Q: The target is pyocin activator protein PrtN, with this sequence: MAKFAPTMNTYQMLFIRYMSPVISLETVVKDYLVHMSIEHAKRLGSRQELPFPVARLGEKGKASWVVNLSDLAVYIDKQTAIAQQDHKAMHNN

The starting minibinder is: SYEEYLEIVKKLLYEQMVEDAKKLPDYSEKLLKRFDKIFDKLFDKFVKKFNSERDKILSSSSGLTDEEKLEKIKEIAVKNVNEFLEEFSEEANN

Modelled complex:
């Protein structure tokens, strides 16, 4: 038998970590957009200008921005794929 | 809920294990039945260990806030899943 090593995809690891199908924009900024202020992220989010969709969730006056983990996983995979392509291009000599 | 969370984790781990196993050049239904037995054993171990560690954190009087306890539980969940994957690999390759 070839060596077997089970894997986990990005969405699965995000769900295991956050225990929810959605997380707050604050959490996304803290963990993945470390150089952006939350106020800047909220402004971009309200205009749908972040690299992933955001939604408002909650009661009137207390609603907050949230991000679906599947959308965040797509973003992470895109960034990882770009980095791998750049790494490969730098070493094709 | 916590029970729903554990059911989802089990499904995620199992479905990914099956997909990974099907990529093996020597894949067979006999191999999968062997992996199913390993999976059931190790997932039961995962649940017992995660429950024990979670209960210790939730019952702790260490001065941690509820938010700090939840952050530790998130870290433990990832750690225990990684341990599951490592143990599965070890048993599957024996």
């Amino acid at each position: 038998m070839a060596k077997f090593a089970p894997t986990m995809n990005t969405y699965q690891m995000l769900f295991i970590r956050y225990m929810s199908p959605v997380i707050s924009l604050e959490t996304v900024v803290k963990d993945y957009l470390v150089h952006m202020s939350i106020e800047h992220a909220k402004r971009l989010g309200s205009r749908q200008e972040l690299p992933f969709p955001v939604a408002r969730l909650g009661e009137k006056g207390k609603a907050s921005w949230v991000v679906n983990l599947s959308d965040l996983a797509v973003y992470i995979d895109k960034q990882t794929a770009i980095a791998q392509q750049d790494h490969k291009a730098m070493h094709n000599n | 809920s916590y029970e729903e969370y554990l059911e989802i984790v089990k499904k995620l781990l199992y479905e990914q294990m099956v997909e990974d196993a099907k990529k093996l050049p020597d894949y067979s239904e006999k191999l999968l039945k062997r992996f199913d037995k390993i999976f059931d054993k190790l997932f039961d171990k995962f649940v017992k260990k995660f429950n024990s560690e979670r209960d210790k954190i939730l019952s702790s009087s260490s001065g941690l806030t509820d938010e700090e306890k939840l952050e530790k539980i998130k870290e433990i969940a990832v750690k225990n899943v990684n341990e599951f994957l490592e143990e599965f690999s070890e048993e599957a390759n024996n």

All structures and effects on binding here are computed estimates, untested by experiment.

In the first round, is the binder's Ile8 to Gln variant predicted to bind worse than the starting design?

A: No, better, and Gln8 is kept. Both side chains lie against the target's Phe15 from the binder's first helix. A polar tip may suit a partly exposed position, but the contacts give no clear explanation.

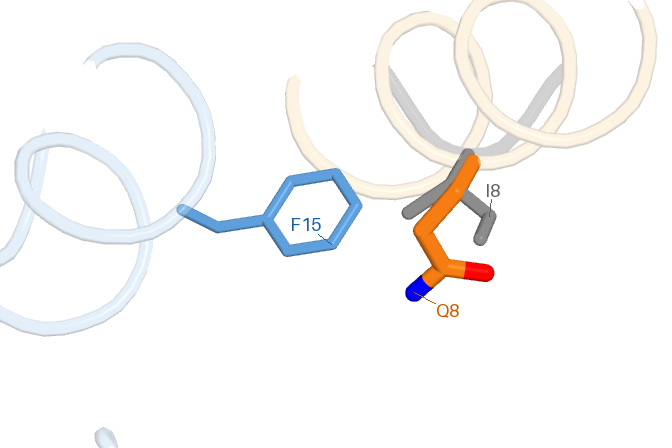
Ile8 to Gln beside the target's Phe15, with the old side chain gray, the new one orange and target residues blue. Only one of the repeated predictions is pictured each time, with dashes for its possible hydrogen bonds; only those that persist from model to model count as bonds in the text.

Q: Would Gln16 to Asn be expected to tighten or loosen the grip?

A: Neither, likely, so Gln16 stays. This first-helix residue hydrogen bonds to the target's Thr7 and Gln12. The shorter amide still reaches both, now meeting Thr7 at its backbone, which may explain the tie.

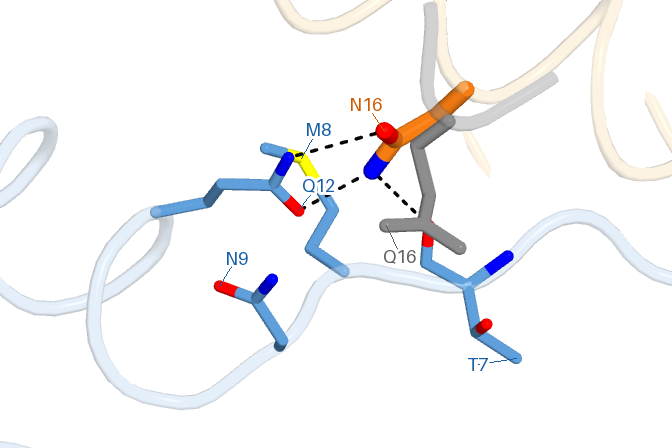
Gln16 to Asn, with the target's Thr7, Met8 and Gln12.

Q: Where do Asp20 to Leu and Pro25 to Ala together land relative to the best design so far?

A: Far below it in the predictions, and both are dropped. Leu20, in the first helix, touches the target's Phe4 and Pro6 but cannot make the aspartate's hydrogen bonds to Thr7. In the following loop, Ala25 loses the proline's contact with the target's Ala2 and may add flexibility. Either mutation could be responsible.

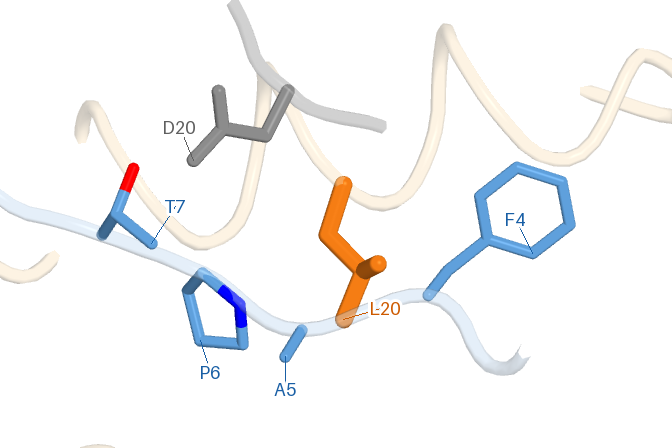
Asp20 to Leu, with the target's Phe4, Pro6 and Thr7.

Q: Which way does Gln8 to His shift predicted affinity?

A: Neither way, so Gln8 remains. Histidine rests against the target's Phe15 as glutamine does, and its ring brings no apparent advantage.

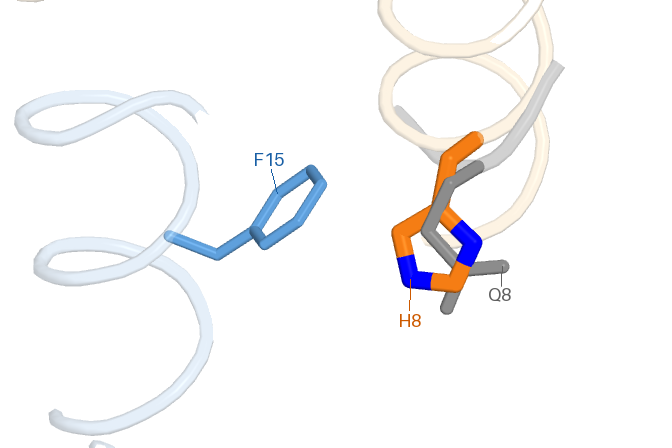
Gln8 to His, with the target's Phe15.

Q: Is a variant with Tyr5 to Asn and Ser89 to Asn expected to bind worse?

A: Yes, worse, and neither is kept. In the first helix, Asn5 still touches the target's Phe15 and Met19, but its hydrogen bond moves from the backbone of Ile16 to that of Met19. In the third helix, Asn89 touches the target's Pro6 and gives up serine's bond to the Phe4 backbone. Losing the broad ring, that bond, or both could be the cost.

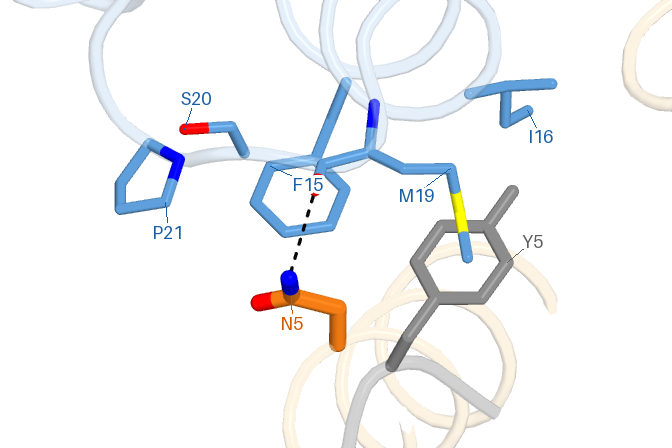
Tyr5 to Asn, with the target's Phe15, Ile16 and Met19.

Q: Is Phe35 to Ala predicted to bind worse than the best design so far?

A: No, it is equivalent, and Phe35 stays. Even alanine touches the target's Phe4 from this second-helix position. The binder's Leu31 also comes into contact with Phe4, perhaps making up for the missing ring.

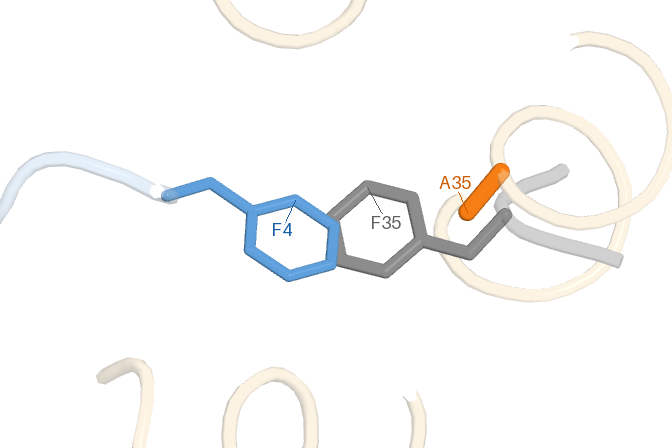
Phe35 to Ala, with the target's Phe4.

Q: Would Asp20 to Met tighten or loosen the modeled grip?

A: Neither, likely, so Asp20 is retained. Methionine trades the hydrogen bonds to the target's Thr7 for nonpolar contact with Phe4 and Pro6, while the binder's Gln16 bonds to the Thr7 backbone. Leucine made a similar trade, so those lost bonds alone probably do not explain the third round.

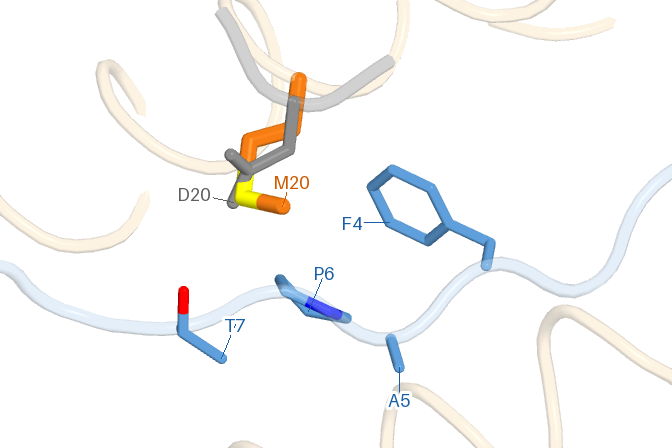
Asp20 to Met, with the target's Phe4, Pro6 and Thr7.

Q: Where do the predictions place Val78 to Ile?

A: On par, and Val78 stays. Valine touches the target's Arg17 from the third helix, and the larger isoleucine also reaches Met13 and Ile16. The binder's Gln16 loses its bond to the target's Gln12, possibly offsetting the gain.

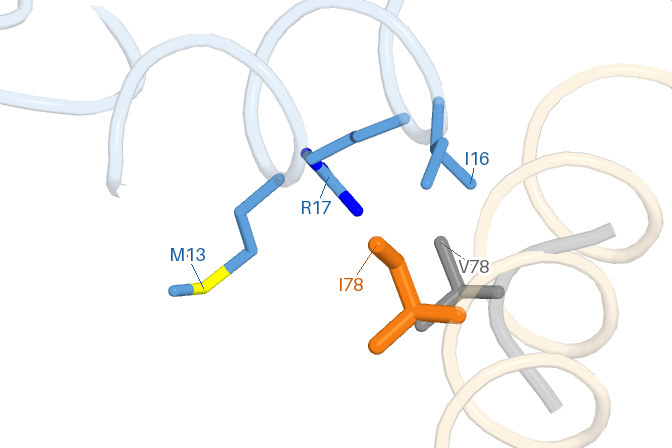
Val78 to Ile, with the target's Met13, Ile16 and Arg17.

Q: In which direction should Leu12 to Phe move affinity?

A: Upward, by prediction, and Phe12 is carried forward. Leucine, in the first helix, lies against the target's Gln12 and Phe15. Phenylalanine keeps those contacts and extends to Met8 and Tyr11. The broad ring plausibly fills this largely nonpolar patch better, even though the binder's Gln16 loses its hydrogen bonds.

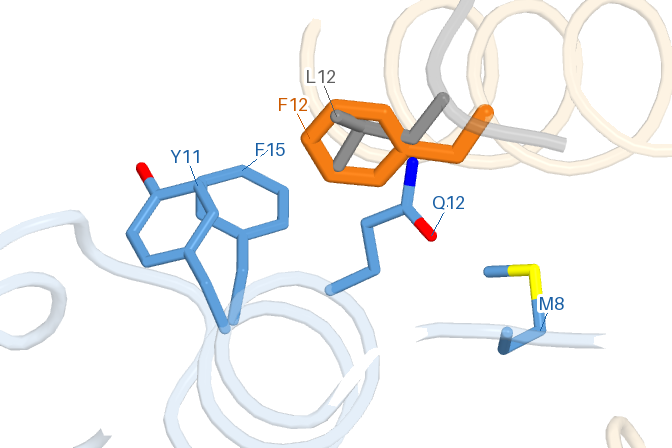
Leu12 to Phe, with the target's Met8, Tyr11, Gln12 and Phe15.

Q: Is combining Gln16 to Asn with Lys74 to Gln expected to make binding worse?

A: No, better, and both are kept. Asn16 restores hydrogen bonding to the target's Gln12 and reaches the Thr7 backbone. Gln74, in the third helix, touches the target's Arg17 and Tyr18 as lysine did, but without placing a positive charge beside the arginine. Either could help: Asn16 made no difference earlier, but that was before Phe12 arrived.

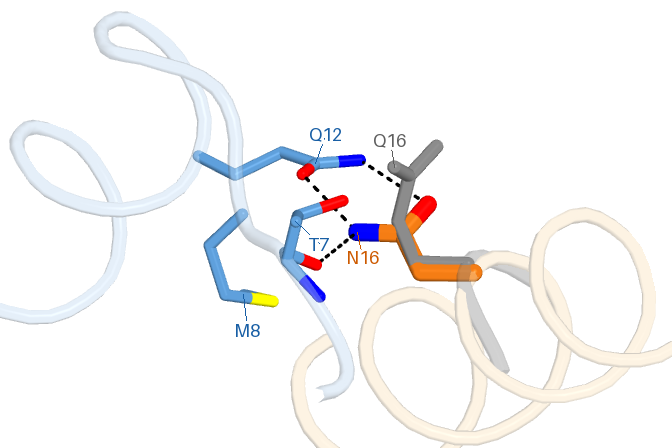
Gln16 to Asn, with the target's Thr7, Met8 and Gln12.

Q: Is Phe88 to Leu a worse binder in the predictions?

A: No, it is equivalent, and Phe88 stays. Both side chains meet the target's Phe4 and Pro6 from the third helix, suggesting that nonpolar bulk is enough here without an aromatic ring.

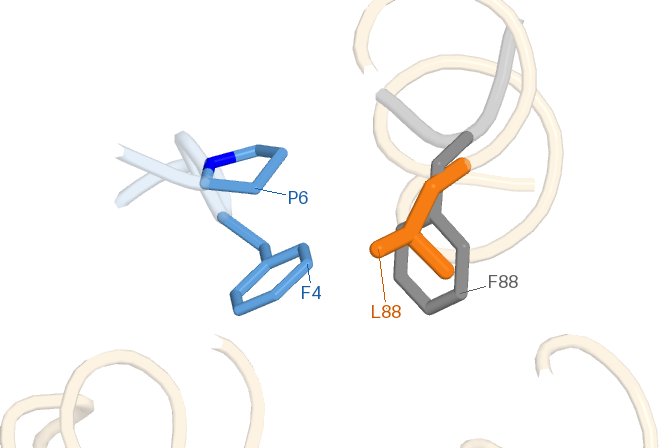
Phe88 to Leu, with the target's Phe4 and Pro6.

Q: Would Glu71 to Gly be expected to tighten or loosen the grip?

A: Neither, likely, so Glu71 remains. Glycine removes a salt bridge between the third helix and the target's Lys30. Such pairs often contribute little when water can surround them, which may be the case here.

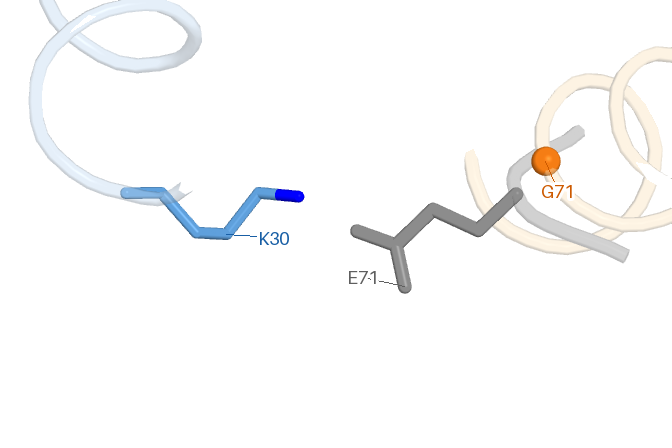
Glu71 to Gly, with the target's Lys30.

Q: Where does Gly63 to Asp plus Asn82 to Phe land in the predictions?

A: On par, and neither is adopted. Binder position 63 is in a loop and makes no lasting target contact with either residue. Asn82, in the third helix, only grazes the target's Met13, and phenylalanine finds no stable partner there.

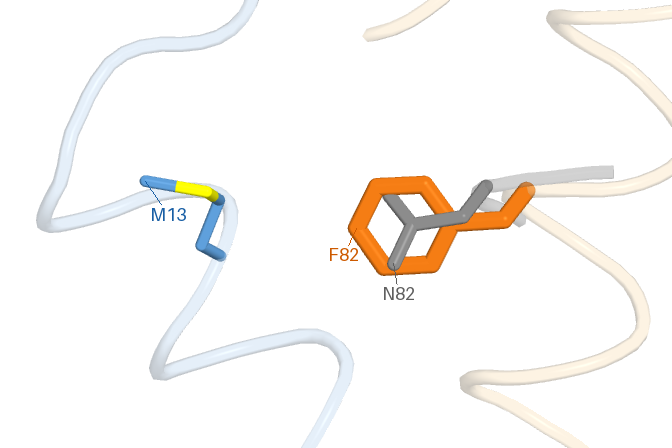
Asn82 to Phe, with the target's Met13.

Q: Which way is Ile73 to Met predicted to shift affinity?

A: Neither way, so Ile73 stays. Both residues sit against the target's Met19 from the third helix, and one nonpolar side chain seems to serve as well as the other.

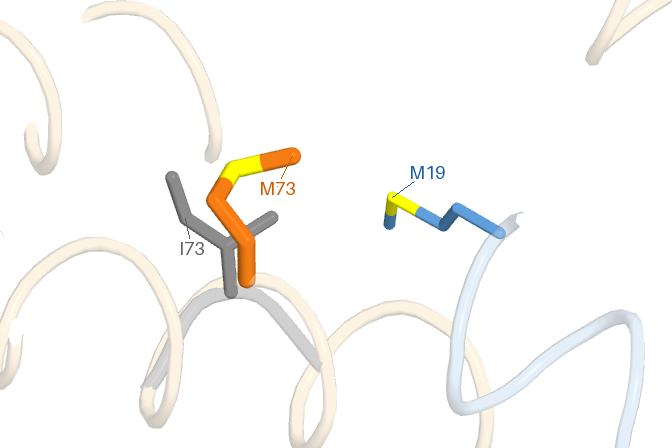
Ile73 to Met, with the target's Met19.

Q: Is a variant with Asp36 to Glu and Leu85 to Gln expected to bind worse?

A: No, about equally, and neither is kept. Position 36, in the second helix, has no consistent target contact either way. Leu85, in the third, nestles against the target's Pro6 and Met8, whereas glutamine only brushes that stretch. The contacts do not make clear why this costs so little.

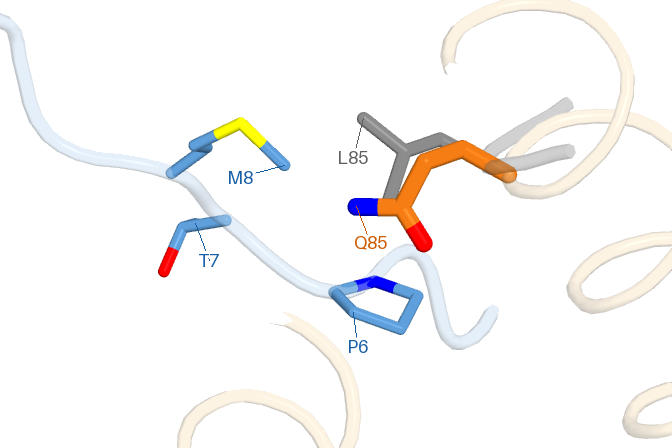
Leu85 to Gln, with the target's Pro6, Thr7 and Met8.

Q: Is Asp20 to Met with Gln74 to Tyr predicted to bind worse than the best design so far?

A: Yes, far worse, and both are dropped. Met20 again exchanges the bonds to the target's Thr7 for contact with Phe4 and Pro6. Tyr74 still touches the target's Arg17 but shifts from Tyr18 to Met19. Since Met20 alone was tolerated, the bulky tyrosine is a suspect. However, that was in an earlier design, and Asp20 may matter more now.

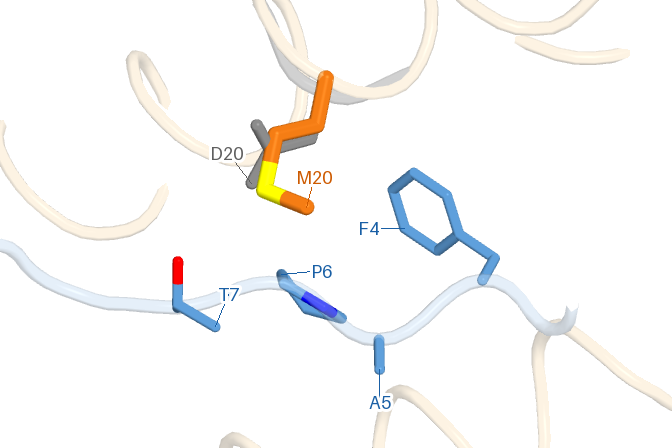
Asp20 to Met, with the target's Phe4, Pro6 and Thr7.

Q: Would Asn16 to Thr tighten or loosen the modeled grip?

A: Neither, likely, so Asn16 stays. Threonine keeps the hydrogen bond to the target's Gln12 and swaps the one to the Thr7 backbone for contact with Met8, apparently an even trade.

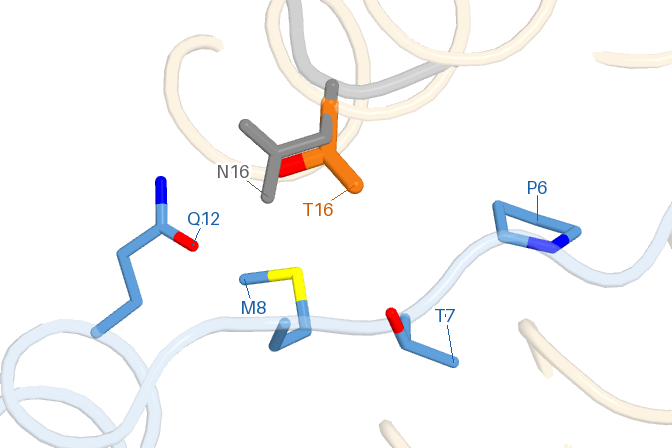
Asn16 to Thr, with the target's Thr7, Met8 and Gln12.

Q: Which design is best overall?

A: The one carrying Ile8 to Gln, Leu12 to Phe, Gln16 to Asn and Lys74 to Gln. It is predicted to bind far better than the starting design, with a confidently modeled interface. Its sequence is: SYEEYLEQVKKFLYENMVEDAKKLPDYSEKLLKRFDKIFDKLFDKFVKKFNSERDKILSSSSGLTDEEKLEKIQEIAVKNVNEFLEEFSEEANN

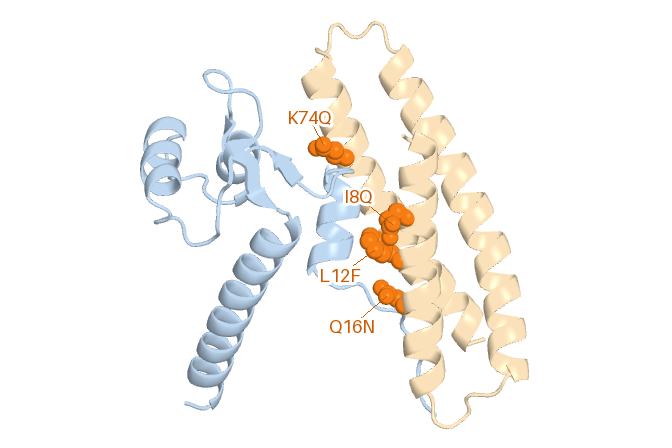
The final complex, with the target pale blue, the binder pale orange and side chains that differ from the start as orange spheres.

Q: What does this target want from a binder?

A: The predictions favor nonpolar cover for two regions, supported by hydrogen bonds. On the target's helix, the binder's Tyr5, Gln8 and Phe12 surround Phe15, while Tyr5, Phe50 and Ile73 meet Met19. Phenylalanine does better than leucine at binder position 12, and glutamine or histidine is favored over isoleucine at 8.

In the target's N-terminal loop, Phe4 and Pro6 are covered by nonpolar binder residues including Met17, Phe35, Leu85 and Phe88, with some freedom in size at 35 and 88. The binder's Asp20 bonds to Thr7, and its Ser89 and Asn93 bond to the Phe4 backbone. A short polar side chain at position 16 reaches the target's Gln12, and neutral glutamine at 74 fits beside Arg17.

The predictions disfavor three binder pairings, with the blame within each unresolved: Leu20 with Ala25, Asn5 with Asn89, and Met20 with Tyr74. Extra bulk at position 78 brings no predicted gain, and the salt bridge to the target's Lys30 appears dispensable.